Q: The site on this target, a bacterial type 11 methyltransferase, features a tryptophan set in a helix among glutamates.

The target sequence is: MKSIHYILFALCLYTCGTNASAQTRYLNKAGDPNGIDKWYMGRQIAHVMSHFGIEWLERPEREFEENTTTLIKNLQLQPGMNVADIGAGSGYHSRLISKQIEKGKVYAVDVEPIMLVYLKQRIVQENLQNIVPVLGTISSVSLPNESVDMMLLVDVYHEFSYPYEMSQSMFNALKPNGKLVLVEFRAEDESVPIKTIHKMSEAQAVKELKAVGFRLEKNMKNLPWQHCMIFIKE

The starting binder, a nanobody, is: ELQLVESGGGLVQAGGSLTVSCAASGFPVNYFLMHWSRQAPGKERELVATIRIDGKTEYADTVKGRFTISRDNAKNTLYLQMNSLKPEDTAMYYCARDPYARVGSYYWGQGTQVTVSG

Co-folded model of the target and the binder:
């Protein structure tokens, strides 16, 4: 009689614990109407920008608001590096990276096929021979394991509908000691004229990326409105 | 070219119904948060109704249960069905596209006047 009680009790605890843990990764909960009513680790996920938002990506004041020159300098790009531009959109950053790495390659990843059409047009127009368009998915950057030295994410991480799975795919695609550079509008700064749901705090970014094995190396404090958080895969 | 053109406003008796429309061009209405707002003479503009990209709707307390926001994606048109109208609903009605990321940079139409006589 005692042996049967222990077996049944152990099976119940094992089964119940496993199911409860799996069901809590993402929570469906109402929130900001600019979100998707989905929460990850206490943060509501923002709705992704469609290709009809391309005027935002190519706005003339972007250099002033984001200081792209300083951002590119922060990356410390070297000739021959392989760099992924995640959520590349129309290739705004990809073209700047391309010019810094000479014989290296920029893997310009986007989940929207039409964005890659705009990118290919830019590649032809600017003769950018070392940019490789890549079609990702909502859960994968679609890059080979240990294939890139660095990944750049500008204003895109907060929109991932599956941030855990995407972060795992990014971790796997980075070489050992590879770097993930996360650029997000500062949630800590009320003077930044960006909607709260499109901002991210350093603390939240550290929490989310640590869950998949990244460590924050530093946050460069030299952009007008944004964090420049350098995470490392050790 | 982005454009929002409201129509269907007019004079209606209290307790009556009216539908206003907003024809959009330059973007699909289902790709953005879309709003109806209104401005009575001497008052600030107030948000009346919102339709989200996924189609869920939200309403100001003053119109909840009486007004319905909807869209027709094939016609690229936003609607506001207004029932049980009150004199307090008298206003210029505007449709708006919510800005993607920047605070306060709405795209507005020219408005359509709704007048409710008591």
């Amino acid at each position: 009689m005692k042996s049967i009680h222990y077996i049944l009790f152990a099976l119940c605890l094992y089964t119940c614990g496993t199911n409860a843990s799996a069901q809590t990764r993402y929570l469906n909960k109402a929130g900001d109407p600019n979100g998707i009513d989905k929460w990850y680790m206490g943060r509501q996920i923002a709705h992704v920008m469609s290709h009809f938002g391309i005027e935002w990506l190519e706005r003339p004041e972007r250099e002033f608001e984001e200081n792209t020159t300083t951002l590119i300098k922060n990356l410390q790009l070297q000739p021959g590096m392989n760099v992924a531009d995640i959520g590349a959109g129309s290739g705004y950053h990809s073209r700047l990276i391309s010019k810094q790495i000479e014989k290296g390659k920029v893997y310009a990843v986007d989940v929207e096929p039409i964005m890659l059409v705009y990118l290919k047009q830019r590649i032809v127009q600017e003769n950018l021979q070392n940019i490789v368009p890549v079609l990702g998915t909502i859960s994968s950057v679609s890059l080979p394991n240990e294939s890139v030295d660095m990944m750049l994410l500008v204003d895109v991480y907060h929109e991932f509908s599956y941030p855990y799975e995407m972060s795992q795919s990014m971790f796997n695609a980075l070489k050992p000691n590879g770097k993930l550079v996360l650029v997000e509008f500062r949630a800590e700064d009320e003077s930044v004229p960006i909607k709260t749901i499109h901002k991210m705090s350093e603390a939240q970014a550290v929490k989310e990326l640590k869950a998949v094995g990244f460590r924050l190396e530093k946050n460069m404090k030299n952009l007008p409105w944004q964090h420049c958080m350098i995470f490392i895969k050790e | 070219e982005l454009q929002l053109v409201e129509s269907g406003g007019g004079l209606v008796q209290a307790g009556g119904s009216l539908t206003v429309s907003c024809a959009a061009s330059g973007f699909p209405v289902n790709y953005f948060l879309m709003h109806w707002s209104r401005q009575a003479p001497g008052k600030e503009r107030e948000l009346v109704a919102t339709i989200r990209i996924d189609g869920k709707t939200e309403y100001a307390d003053t119109v909840k249960g009486r007004f319905t926001i909807s869209r027709d994606n094939a016609k690229n048109t936003l609607y506001l069905q207004m029932n049980s109208l009150k004199p307090e609903d008298t206003a210029m009605y505007y449709c708006a596209r919510d800005p993607y990321a920047r605070v306060g940079s709405y795209y507005w139409g020219q408005g359509t006047q709704v007048t409710v006589s008591g």

Numbering is sequential along each chain, and all substitutions are in the binder. How should I read their effects?

A: The structures and binding effects are all computed, so take them as predictions rather than measurements.

Q: Binder Tyr31, in CDR1, rests against target Ser50 and Phe52. Is the tyrosine 31 to leucine mutant going to bind worse?

A: Yes, far worse in the prediction, so tyrosine stays. No reliable binding pose emerges. Leucine may be a poor replacement for an aromatic ring against target Phe52.

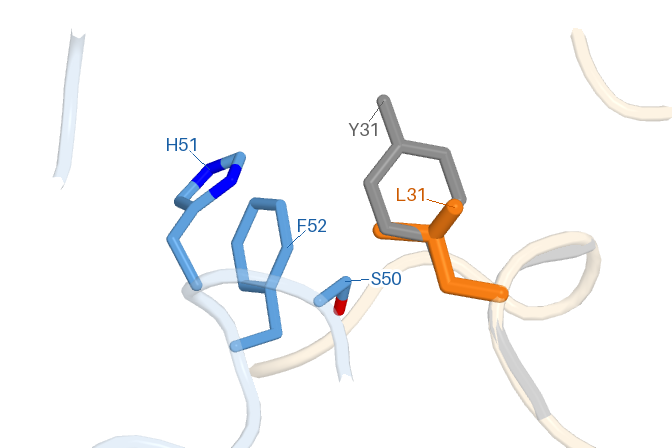
Tyrosine 31 to leucine, overlaid on the earlier pose, with the old side chain gray, the new orange, and target Ser50, His51 and Phe52 blue. Throughout, dashed lines are the polar contacts of just the one model drawn; a bond that most other predictions lack is treated as absent in the text.

Q: Binder Asp98, in CDR3, forms a salt bridge with target Lys195. Is binding worse or better with aspartate 98 to tryptophan plus tyrosine 31 to serine?

A: Far worse, as modeled, and both are dropped. The binder's placement becomes uncertain. Losing the ring, the charge pair or both could be responsible.

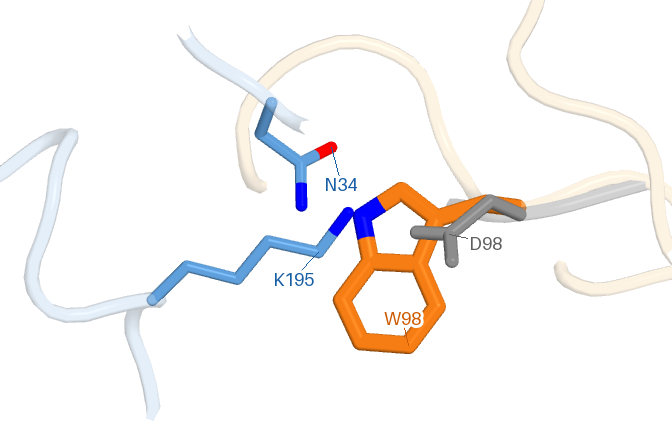
Aspartate 98 to tryptophan, overlaid on the earlier pose, near target Asn34 and Lys195.

Q: Binder Glu58, in CDR2, only grazes target Pro33. My colleague thinks glutamate 58 to isoleucine weakens binding. Is that true?

A: No, predicted binding is stronger, and this becomes the best design so far. Ile58 settles against target Pro33, whose nonpolar ring probably suits a hydrocarbon better than a carboxylate.

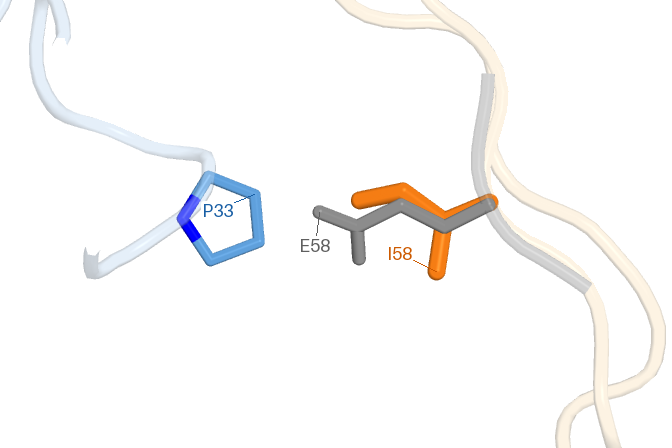
Glutamate 58 to isoleucine beside target Pro33.

Q: In CDR2, Arg52 touches target Pro33 and pairs with Asp37, while binder Ile53 meets target His47. Will arginine 52 to tyrosine with isoleucine 53 to histidine bind worse?

A: Yes, the prediction is far worse, and neither is kept. There is no dependable pose to inspect, though the lost salt bridge is a plausible cause.

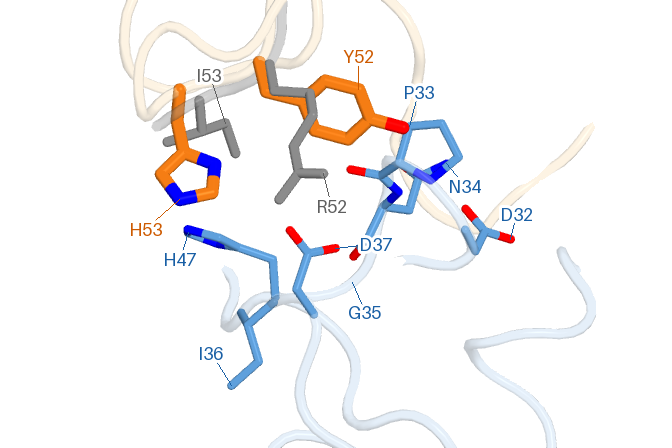
Arginine 52 to tyrosine and isoleucine 53 to histidine, overlaid on the earlier pose, near target Pro33, Asp37 and His47.

Q: In CDR3, Ala101 touches target Trp56, Ile194 and His198 and shares a backbone hydrogen bond with Lys195. Binder Gly104 has no stable contact. Is binding worse or better with alanine 101 to tryptophan plus glycine 104 to asparagine?

A: Better, by prediction, and both carry forward. Trp101 keeps those contacts and adds target Met49, Asp155, His158 and Phe185, although binder Tyr100 leaves target Trp56. Asn104 finds no steady partner. A closer fit in this pocket may help, but neither substitution is tested alone.

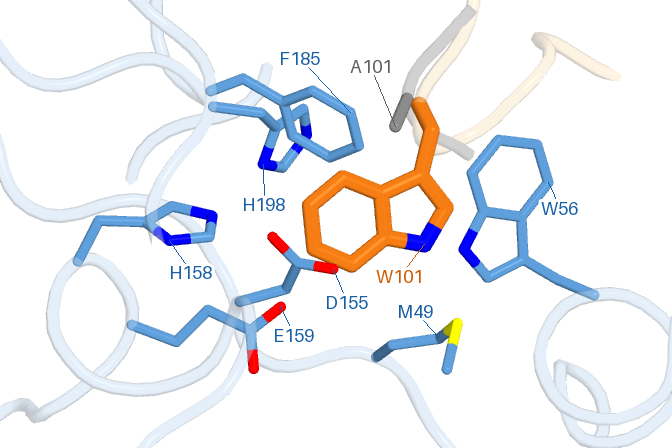
Alanine 101 to tryptophan among target Met49, Trp56, His158, Phe185 and His198.

Q: Binder Tyr100 now touches target His47, Val48, Met49 and His198, hydrogen bonding to Glu159 and the His47 and Met49 backbones. My colleague expects weaker binding from tyrosine 100 to tryptophan with tyrosine 31 to phenylalanine. Do you agree?

A: Yes, modeled binding is weaker, so both tyrosines stay. Phe31 preserves the old contacts, while Trp100 shifts toward target Phe52, Gly53 and Trp56 without those hydrogen bonds. Their loss may outweigh a new one between binder Trp101 and target His198.

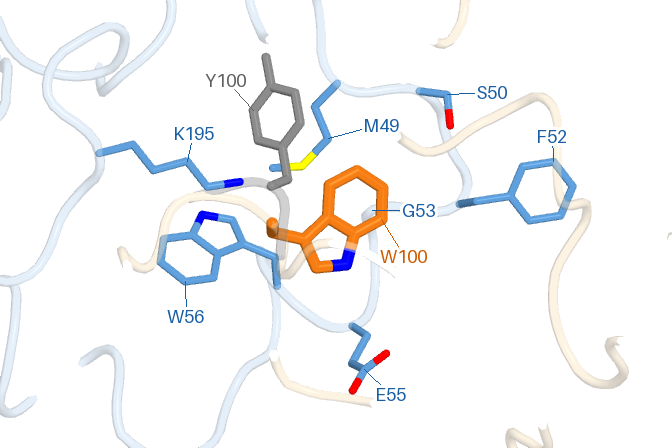
Tyrosine 100 to tryptophan near target Met49, Phe52, Gly53 and Trp56.

Q: Binder Trp101 occupies its pocket, and nearby Ser105 has no lasting contact. Will tryptophan 101 to proline with serine 105 to aspartate bind worse?

A: No, about equally in the prediction, and the best design so far stands. Pro101 retains target Met49, Trp56, His198 and the backbone bond to Lys195. Two neighboring backbone bonds disappear, but binder Tyr100 gains contacts with target Asn34 and Lys195, perhaps compensating. A large ring at 101 is apparently not essential.

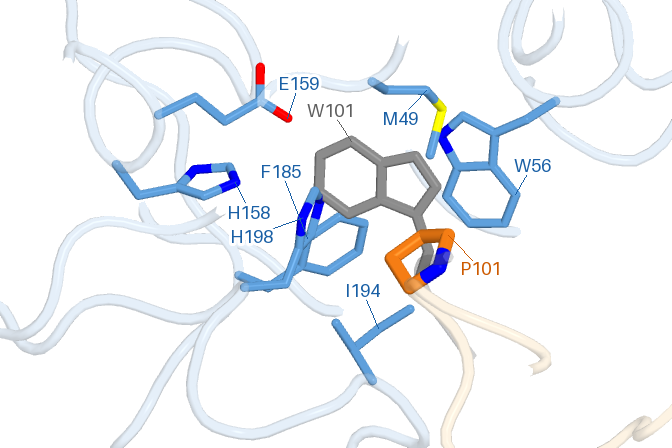
Tryptophan 101 to proline among target Met49, Trp56, Phe185 and His198.

Q: Is binding worse or better with arginine 52 to tyrosine alone, which removes that residue's salt bridge to target Asp37?

A: Far worse, as computed, with no trustworthy pose, so arginine stays. This substitution is damaging even with binder Ile53 intact, possibly through the lost charge.

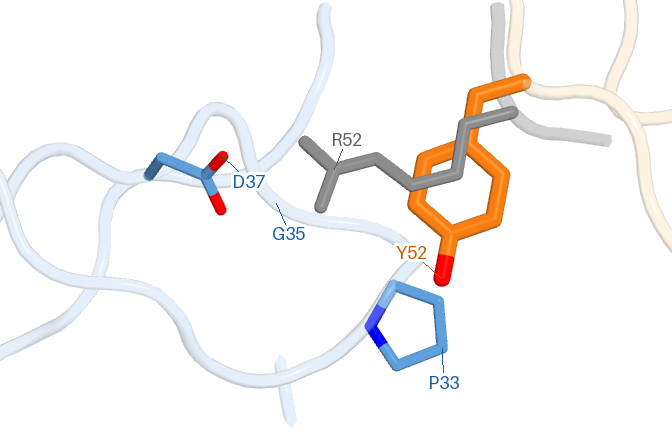
Arginine 52 to tyrosine near target Pro33, Gly35 and Asp37.

Q: Binder Gly26, in CDR1, brushes target Phe52, and the backbone of binder Pro99 bonds to target Lys195. Is my colleague right that glycine 26 to tryptophan with proline 99 to tyrosine binds more poorly?

A: Yes, that is the prediction, and neither is kept. Trp26 still hardly reaches the target, and Tyr99 keeps the backbone bond. Binder Tyr100 gains a hydrogen bond to target Ser50, but binder Arg102 loses a salt bridge to target Glu61, which may cost more.

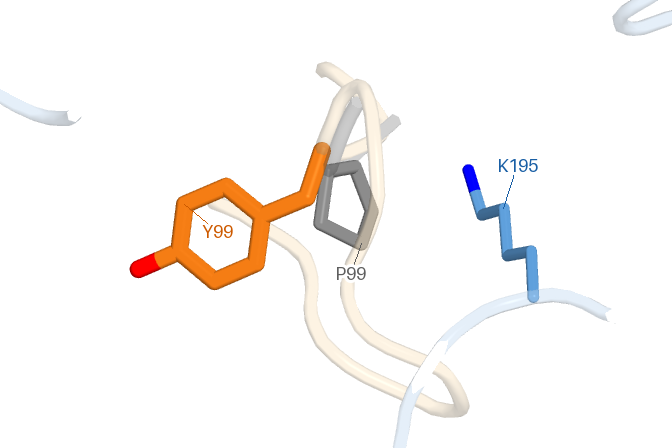
Proline 99 to tyrosine beside target Lys195.

Q: Binder Tyr106, in CDR3, has no steady contact. Will tyrosine 106 to aspartate, with tryptophan 101 to proline in the pocket, bind worse?

A: Yes, predicted binding is worse, and both are discarded. Pro101 touches target Trp56, Ile194 and His198. The same two backbone bonds vanish as in the earlier proline mutant, now without binder Tyr100's gains. That, or the change at 106 itself, could explain the difference.

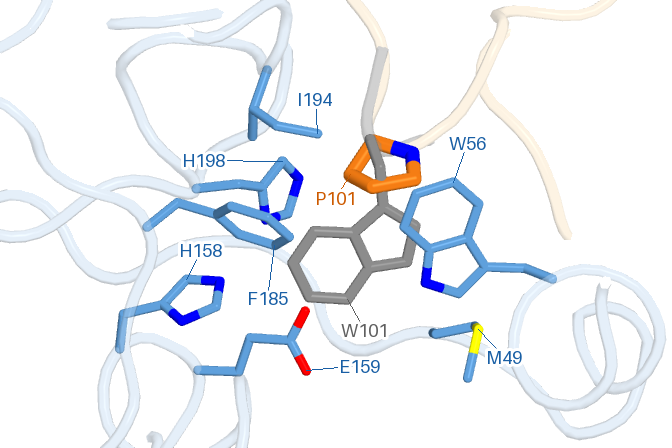
Tryptophan 101 to proline among target Trp56, Phe185, Ile194 and His198.

Q: Binder Val29, in CDR1, makes no consistent contact. Is binding worse or better with valine 29 to isoleucine?

A: Neither; it is predicted to be about unchanged, and valine stays. Ile29 also lacks a partner, which probably explains the indifference.

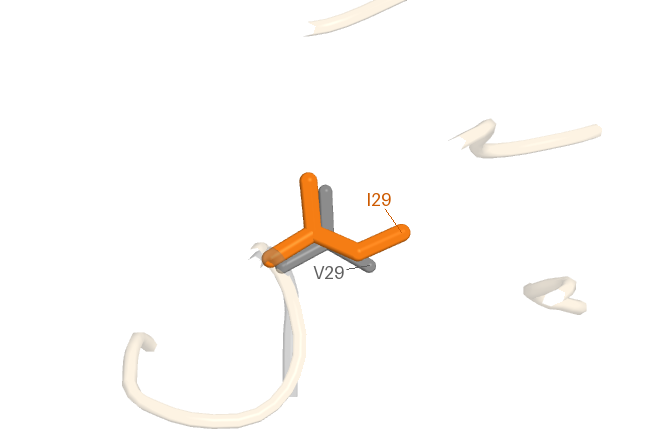
Valine 29 to isoleucine, with no target residue close enough to draw.

Q: My colleague suspects that arginine 52 to methionine, at the contact with target Pro33 and Asp37, binds more poorly. What is your opinion?

A: The prediction agrees, by a large margin, so arginine remains. Met52 still lies against target Pro33 but cannot form the salt bridge. Together with the tyrosine result, this suggests that the positive charge matters.

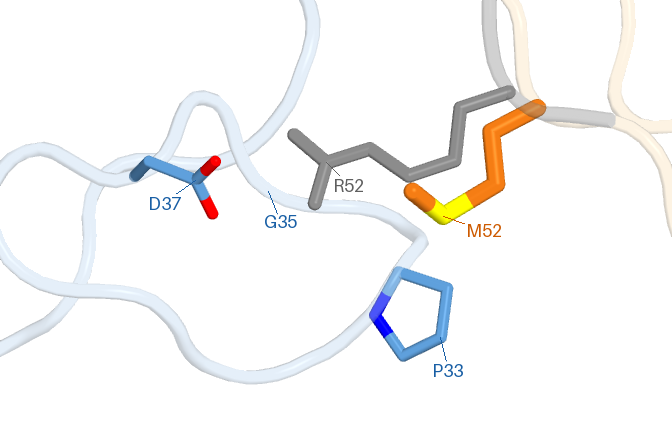
Arginine 52 to methionine near target Pro33, Gly35 and Asp37.

Q: Binder Leu33, in CDR1, contacts target Pro33 and Asn34, and binder Ile53 contacts target His47. Will leucine 33 to tryptophan with isoleucine 53 to leucine bind worse?

A: Yes, far worse as modeled, and neither is retained. Tryptophan may crowd the target loop, but without a credible pose or separate mutants the cause stays open.

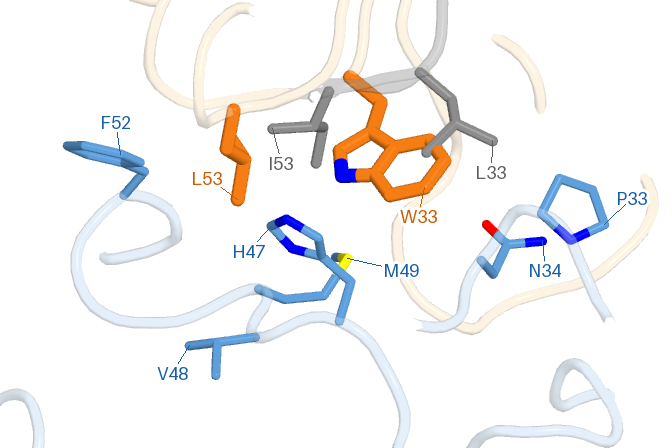
Leucine 33 to tryptophan and isoleucine 53 to leucine, overlaid on the earlier pose, near target Pro33, Asn34 and His47.

Q: Binder Arg97 pairs with target Glu55, and binder Tyr100 bonds to target Glu159 and nearby backbone. Is binding worse or better with arginine 97 to glutamate plus tyrosine 100 to asparagine?

A: Far worse, by prediction, so both are dropped. Glu97 has no partner, and Asn100 touches target Trp56 but lacks tyrosine's side-chain hydrogen bonds. Binder Arg102 also loses target Glu61. Charge reversal near an acidic helix and loss of the ring may both contribute.

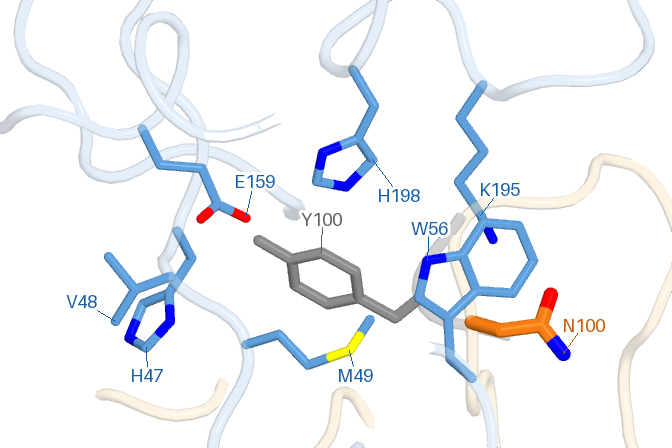
Tyrosine 100 to asparagine near target His47, Met49, Trp56 and Glu159.

Q: Binder Pro99 bonds through its backbone to target Lys195. Binder Val103 lies along target Pro193, Ile194 and Lys195, with a backbone bond to Pro193. Does proline 99 to valine with valine 103 to leucine bind more poorly, as my colleague thinks?

A: No, it is predicted to bind more strongly, and both are kept. Val99 has no steady contact, while Leu103 holds target Pro193 and Ile194 and keeps its backbone bond. Binder Asp98 now nestles against target Lys195. Binder Tyr100 gives up its backbone bond to target His198, reaches Gly53 and hydrogen bonds to Glu55, which loses its bridge to binder Arg97. CDR3 may settle more favorably, though neither substitution can take sole credit.

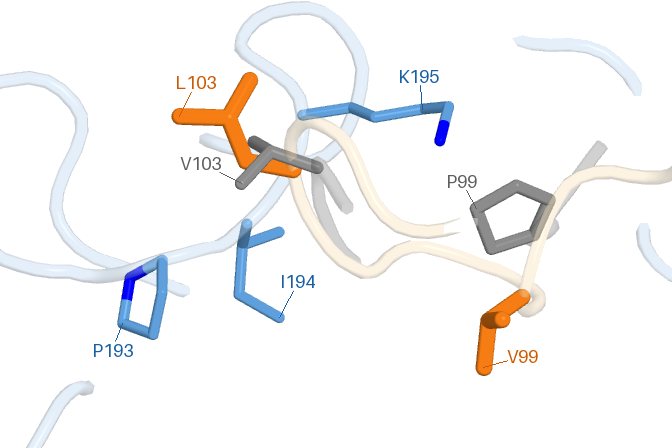
Valine 103 to leucine and proline 99 to valine beside target Pro193, Ile194 and Lys195.

Q: Which design is best overall?

A: The one combining Ile58, Val99, Trp101, Leu103 and Asn104. It is predicted to bind far better than the start, with a confidently modeled interface.

Its sequence is: ELQLVESGGGLVQAGGSLTVSCAASGFPVNYFLMHWSRQAPGKERELVATIRIDGKTIYADTVKGRFTISRDNAKNTLYLQMNSLKPEDTAMYYCARDVYWRLNSYYWGQGTQVTVSG

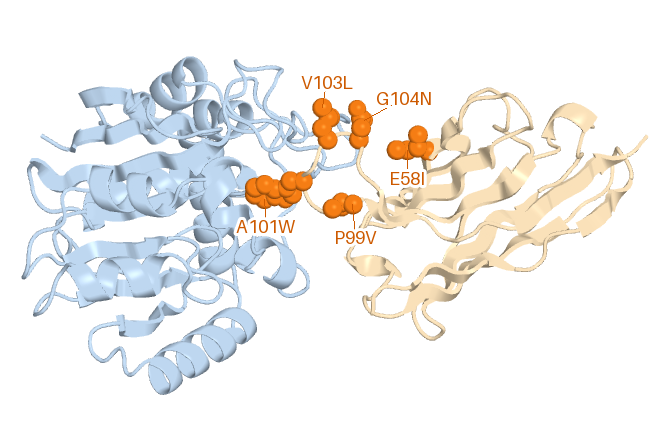
The final complex, with the target pale blue, the binder pale orange and side chains that differ from the start as orange spheres.

Q: What does this target want from a binder?

A: In CDR2, the predictions favor arginine at 52 facing target Asp37 and a nonpolar side chain at 58 against target Pro33. In CDR1, they favor an aromatic ring at 31 beside target Phe52.

In CDR3, they favor a hydrogen-bonding tyrosine at 100 and tryptophan at 101 in the pocket lined by target Trp56, Phe185 and His198, although proline matches it in one pairing. Binder positions 101 and 103 make backbone bonds to target Lys195 and Pro193, and Val99 with Leu103 is favored as a pair. The best design also matches charges, setting binder Asp98 against target Lys195 and binder Arg102 against target Glu61 and Glu65.

The predictions argue most directly against removing the charge at binder position 52 or the ring at 31. Paired substitutions also caution against replacing Tyr100, reversing the charge at 97, or placing tryptophan at 33 or 98.